Interviewer: The target is the TnsA endonuclease N-terminal domain from Paenibacillus: MYSPIKKVKNEMGRNRFFVFSRRLNREVRLYNSLQYDHWVLTESDISVMSYCERPLKINIPIAGKVVETVFDMWIKSESEEKFVFIRYSYEIDPDNKRSSEQAIEEMYAQKIWCAENNKTHCVLTEENIRYNPTIIANKKTLIPFFTPLSDIKPEVYELIYRSALNGPMTVRDLEKSIQSKNHPVIIRNSIFALILHGILTFNQDQDLLCGLTEVKLNV

The starting minibinder is: MEKEFKKVIKKLLKEFLKYEDFTMDQLFSSFYYDFHSEFGNDDEEAYDEFIDIFMEMLEEELKR

Structure prediction before any mutation:
Amino acid sequence: MYSPIKKVKNEMGRNRFFVFSRRLNREVRLYNSLQYDHWVLTESDISVMSYCERPLKINIPIAGKVVETVFDMWIKSESEEKFVFIRYSYEIDPDNKRSSEQAIEEMYAQKIWCAENNKTHCVLTEENIRYNPTIIANKKTLIPFFTPLSDIKPEVYELIYRSALNGPMTVRDLEKSIQSKNHPVIIRNSIFALILHGILTFNQDQDLLCGLTEVKLNV
Amino acid sequence: MEKEFKKVIKKLLKEFLKYEDFTMDQLFSSFYYDFHSEFGNDDEEAYDEFIDIFMEMLEEELKR
């Protein structure tokens, strides 16, 4: 639905993150580590149907001037559609001496536009995005292996599923239990893809994903 | 510790080289995964050393 805006005012001196989205099948360009962490959460969330970074620039008249701002993300899932504004919490706290008047003004302009257009506005900070660094680390491990369910080899899927029916087991033991002609990398890729799709689950809030991590069927 | 790091790196590289159809983000994700599998360590400084050793090994191979 949206295409990313390429020319962003006053962004030339910032760090740049160039990532490849397997879900969008294209490069995504982000400008700070907080946006990158949010992207990791979005890319790994299979309930998200589509998303676009910097989807829309708006101009809102406020108190005798026009505020120009660009949303950081547009996200569509089955149940909702939202426009996202991503800043560090100190930037948008008016009681903080390091707050940004521009960021607060942009947030207000975006809230007005969303209200006028019957859209959901979502303001996210490090408190929302980074509340659990273990989850972020696990998602970063998994997203390079995203594969649509239809692309997972059916015989590998069946072998993983049958092994996991016996109860929770470590990823390493699951790999060992699968007797297949397929290369071991394909087997691990399939396991990670099944975790991303929610077929397999683990204690991702508490445990880093590694060979000793226990996984189980989520059905 | 360097000797044990090299052993894990060599094993992982051997697997990936057999599979020709991988990406660099998949490789580095697998380094992170295997480091924690083998050492149970979430110390970012130790992982940085693990990666530095890999980069040194790669540079030596490219010079040959």

All structures, and all verdicts on binding, are computed rather than measured.

Does the binder swap D25→L reduce affinity for the target?

Designer: Yes, predicted affinity falls sharply. In helix 2 of the binder, D25 forms a salt bridge with the target's R22 and rests against its P144. Leucine has no charge to pair with arginine, and its branched side chain may fit poorly here. The variant cannot be placed reliably on the target, so that explanation is an inference.

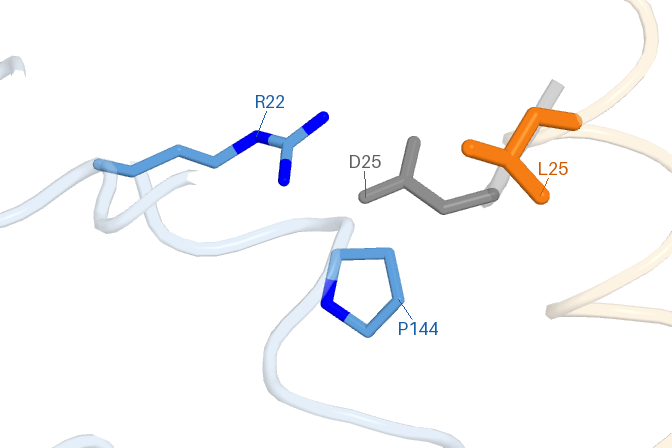
D25→L laid onto the earlier pose, with the old side chain gray, the new one orange, and target residues R22 and P144 blue. Throughout, dashed lines are the polar contacts of just the one model drawn; a bond that most other predictions lack is treated as absent in the text.

Interviewer: Back on the starting design, is binding impaired by D25→K?

Designer: Yes, it is predicted to be badly impaired, again with no dependable binding arrangement. Lysine puts a positive charge where aspartate pairs with the target's R22, plausibly turning attraction into repulsion. D25 stays.

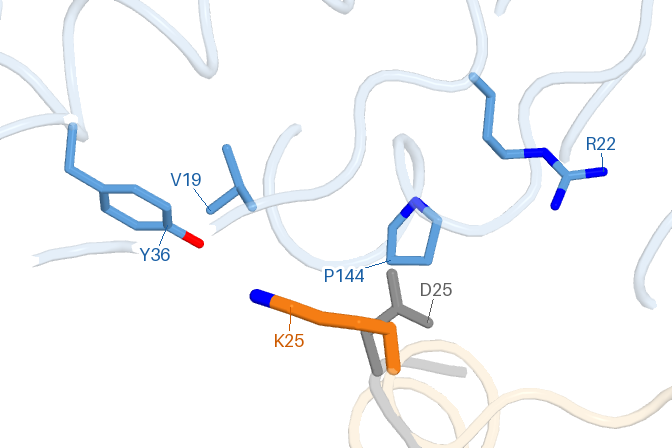
D25→K with target residues V19, R22, Y36 and P144.

Interviewer: What does D34→S do to affinity?

Designer: It greatly reduces the computed affinity. The binder's D34, also in helix 2, makes a salt bridge with the target's R188. Serine is shorter and neutral, so it probably cannot hold that arginine in the same way, and no convincing complex emerges. The swap is dropped.

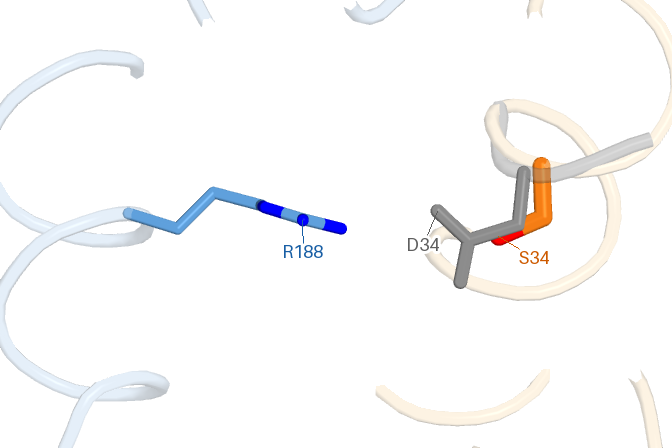
D34→S laid onto the earlier pose, beside target residue R188.

Interviewer: What is the binding consequence of Y19→R?

Designer: Decline, and the predicted drop is large. Y19, in binder helix 1, lies against the target's H183, V185 and I186. That largely nonpolar patch seems to suit a broad aromatic ring better than a flexible, charged arginine, though the variant's placement is too uncertain to show new contacts. The starting sequence remains the best design so far.

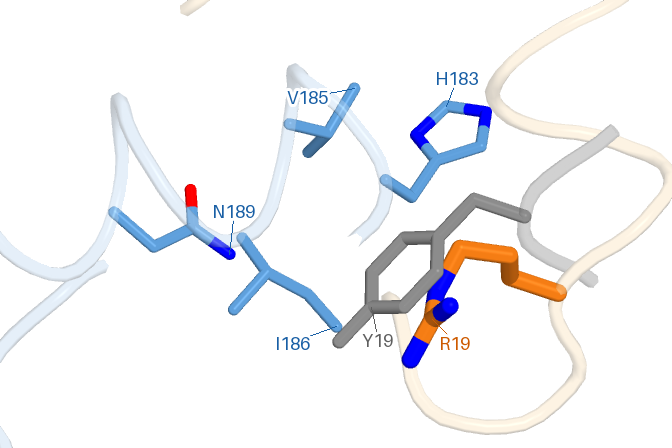
Y19→R with target residues H183, V185, I186 and N189.

Interviewer: Does E15→D improve complementarity at the interface?

Designer: Yes, modelled binding improves. In helix 1, the binder's E15 only grazes the target's H183, P184 and V185. D15 settles against P184 and uses its own backbone to hydrogen-bond to H183. The charge is the same, so the shorter side chain may allow a closer approach.

Elsewhere, binder Y33 gains a hydrogen bond to the backbone of target C210, and binder S29 shifts its packing from target T141 to P144. This becomes the best design so far.

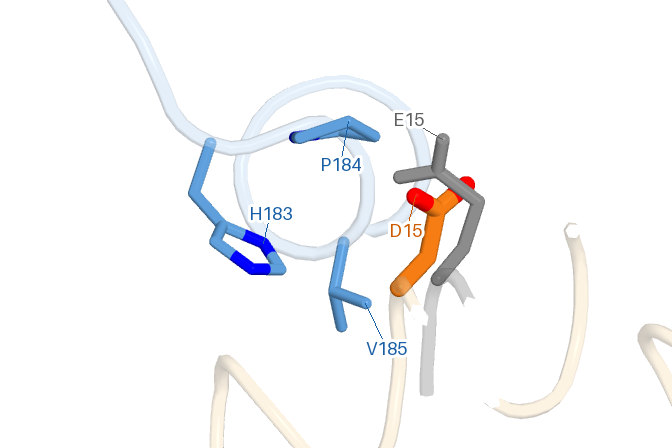
E15→D with target residues H183, P184 and V185.

Interviewer: With D15 in place, does H36→W reduce affinity?

Designer: Yes, expected affinity drops steeply. In this design, H36 in binder helix 2 only brushes the target's C210, yet tryptophan leaves no trustworthy docking arrangement. Its larger ring system may not fit: a light contact need not mean there is room to spare. Histidine is kept.

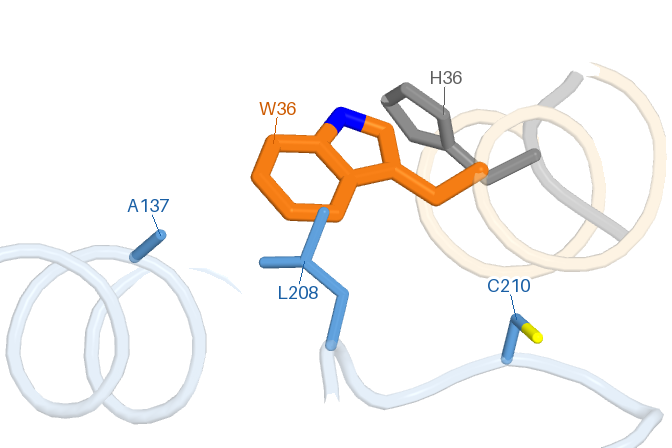
H36→W laid onto the earlier pose, with target residues A137, L208 and C210.

Interviewer: Is binding impaired by D25→A?

Designer: Yes, predicted binding is weaker, though the loss is milder than with leucine or lysine. Alanine still touches the target's P144, but the salt bridge to target R22 goes, as does the hydrogen bond to that arginine from T23 in the binder's loop. A small neutral residue seems easier to accommodate here than a bulky or positive one. The swap is not kept.

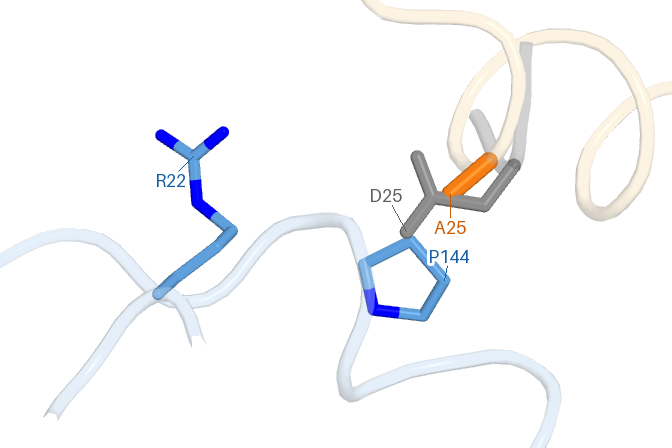
D25→A with target residues R22 and P144.

Interviewer: What does Y33→F do to affinity?

Designer: It raises the predicted affinity. From binder helix 2, Y33 nestles among the target's T141, R188, F192, L209, C210 and G211, and hydrogen-bonds to the backbone of C210 and G211. Phenylalanine gives up those bonds but keeps the packing and also reaches target V171. Binder F16 picks up target F145, while binder S29 loses its packing against target P144.

This pocket appears to prefer a plain hydrophobic ring, perhaps because the hydroxyl's bonds do not repay the cost of taking it out of water. F33 joins D15 in the best design so far.

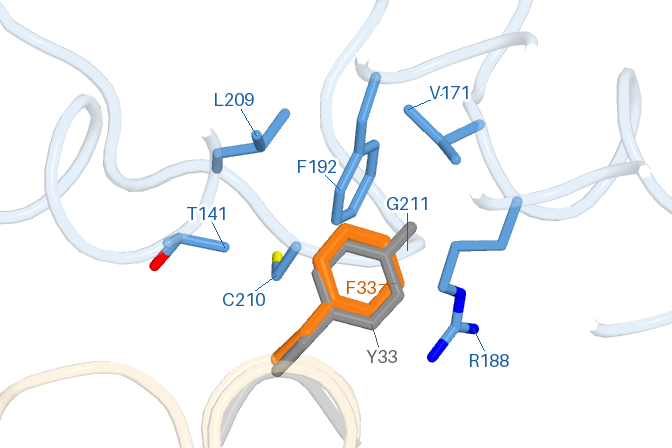
Y33→F among target residues T141, V171, R188, F192, L209, C210 and G211.

Interviewer: What effect does E49→Q have on binding?

Designer: None, to judge by the prediction. Position 49 is in binder helix 3, and neither glutamate nor glutamine makes lasting contact with the target, which probably explains why removing the charge matters so little. E49 stays.

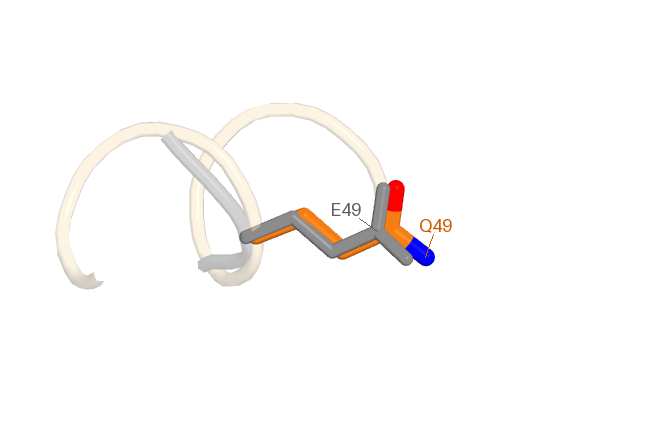
E49→Q, with no target residue near enough to be drawn.

Interviewer: Does N41→G improve the fit to the target?

Designer: No, computed binding is essentially unchanged. N41 sits in a binder loop and just skims the target's L208, as does glycine. The amide side chain seems to add little, and the swap is not carried forward.

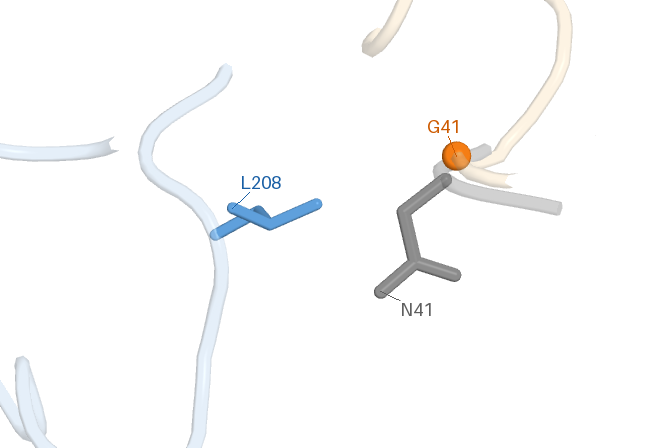
N41→G beside target residue L208.

Interviewer: Does Q26→V reduce affinity?

Designer: Yes, predicted affinity falls a long way. Q26, in binder helix 2, lies against the target's P144 and F145 and hydrogen-bonds to the P144 backbone. Valine keeps the packing, but its side chain cannot make that bond.

The losses also spread: binder D15 and S30 lose their hydrogen bonds to target H183 and R188, respectively, and binder F16 leaves target F145. Glutamine may help seat the whole binder, and valine is also less favorable in a helix. Q26 is retained.

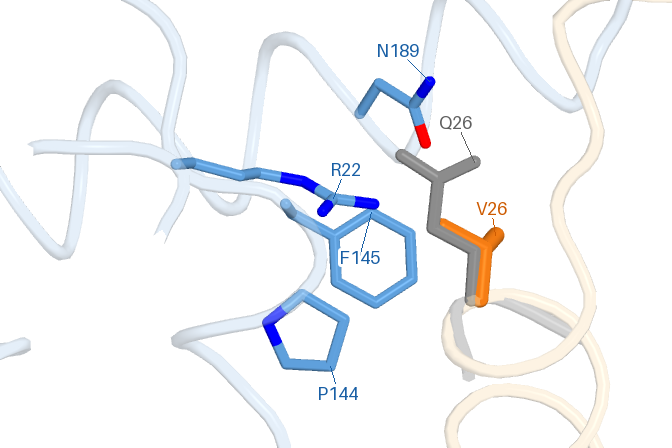
Q26→V with target residues R22, P144, F145 and N189.

Interviewer: Is binding impaired by N41→K?

Designer: No, it is predicted to be preserved. Lysine loses even the faint contact that asparagine has with the target's L208, at no apparent cost. Together with glycine, this suggests a tolerant loop position. The best design so far keeps N41.

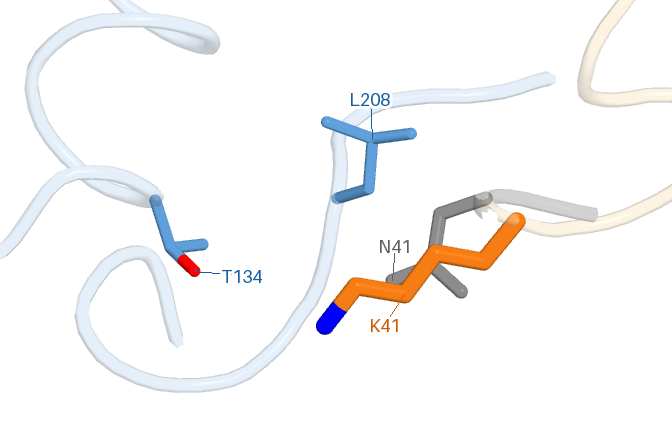
N41→K with target residues T134 and L208.

Interviewer: What does D25→A do to affinity now that the binder carries F33?

Designer: It leaves the modelled affinity about where it is. As before, alanine stays against the target's P144, while target R22 loses both the salt bridge and the hydrogen bond from binder T23. The local contacts therefore do not explain the different outcome. Possibly the F33 packing makes the links to R22 more dispensable. With no gain, D25 stays.

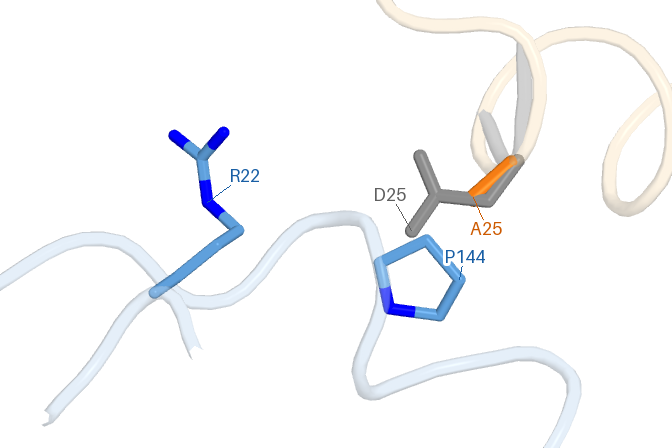
D25→A in the F33 design, with target residues R22 and P144.

Interviewer: Sum up the binding consequence of F16→A.

Designer: Decline, a severe one in the prediction. F16, in binder helix 1, presses against the target's F145 and V185, whereas alanine merely grazes its H183. The binder shifts: its D15 loses hold of target H183 and P184, and its Y19 leaves target V185.

New contacts do appear. Binder D21 forms a salt bridge with target K153 and touches I186, and binder F22 meets target H183. They apparently cannot make up for the ring, which may hold helix 1 in position. F16 is kept.

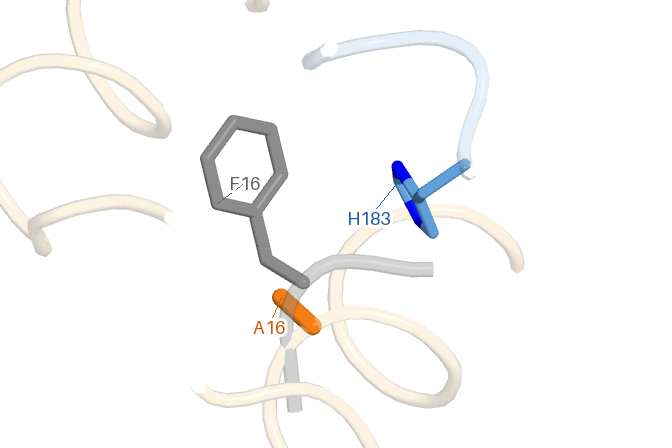
F16→A near target residue H183, with the old binder laid onto the new pose.

Interviewer: Does S29→A improve complementarity?

Designer: No, expected binding is about the same. In binder helix 2, S29 hydrogen-bonds to the backbone of the target's T141, and alanine rests against that residue instead. Either small side chain seems to serve, so serine remains.

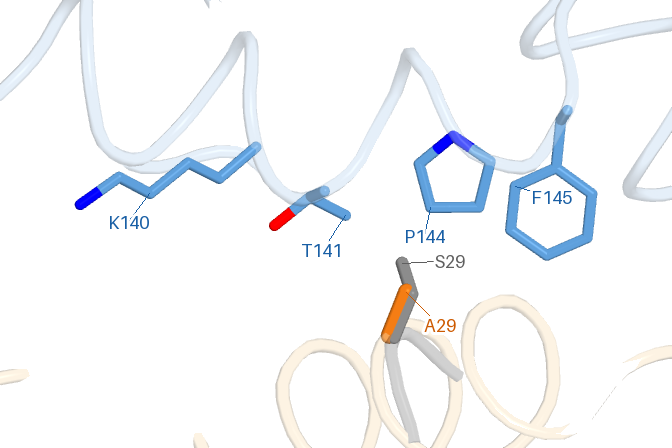
S29→A with target residues K140, T141, P144 and F145.

Interviewer: Does F31→A reduce affinity?

Designer: No, predicted affinity increases. Position 31 is in binder helix 2, but neither side chain has a persistent target contact, so direct contacts do not explain the gain. Elsewhere, binder S29 gains packing against target T141, the backbone of binder S37 gains a hydrogen bond to target R172, and binder F16 loses target F145. Removing the ring may let the helix settle differently. The swap is kept.

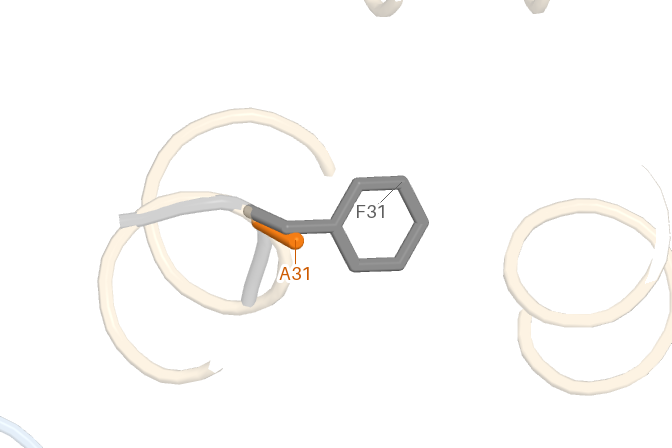
F31→A, with no target residue near enough to be drawn.

Interviewer: Which design is best overall?

Designer: E15→D + F31→A + Y33→F, which has a confidently modelled interface and is predicted to bind far better than the start. Its sequence is: MEKEFKKVIKKLLKDFLKYEDFTMDQLFSSAYFDFHSEFGNDDEEAYDEFIDIFMEMLEEELKR

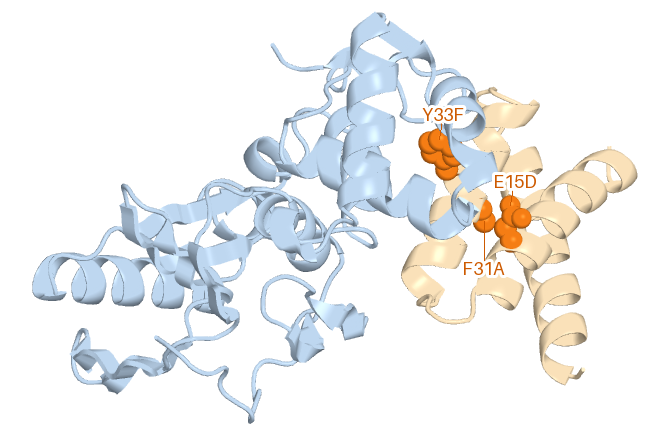
The final complex, with the target pale blue, the binder pale orange, and the side chains from E15→D + F31→A + Y33→F as orange spheres.

Interviewer: What does this target want from a binder?

Designer: The predictions favor aromatic packing supported by well-placed polar groups. On binder helix 2, that means phenylalanine at 33 in the pocket around target V171, F192 and L209, glutamine at 26 to bond with the target's P144 backbone, and aspartate at 34 to pair with its R188. On helix 1, they favor the short D15 by target H183 and P184, and the rings of F16 and Y19 around target V185. Binder S30, Y32, S37 and E38 also make contacts, but no swap tests them.

Alanine is preferred to phenylalanine at binder position 31, apparently indirectly, while 29, 41 and 49 tolerate the swaps tried. Position 25 suits aspartate, with alanine matching it only once F33 is present. The predictions argue against leucine or lysine at 25, tryptophan at 36, valine at 26, serine at 34, and giving up the ring at 16 or 19.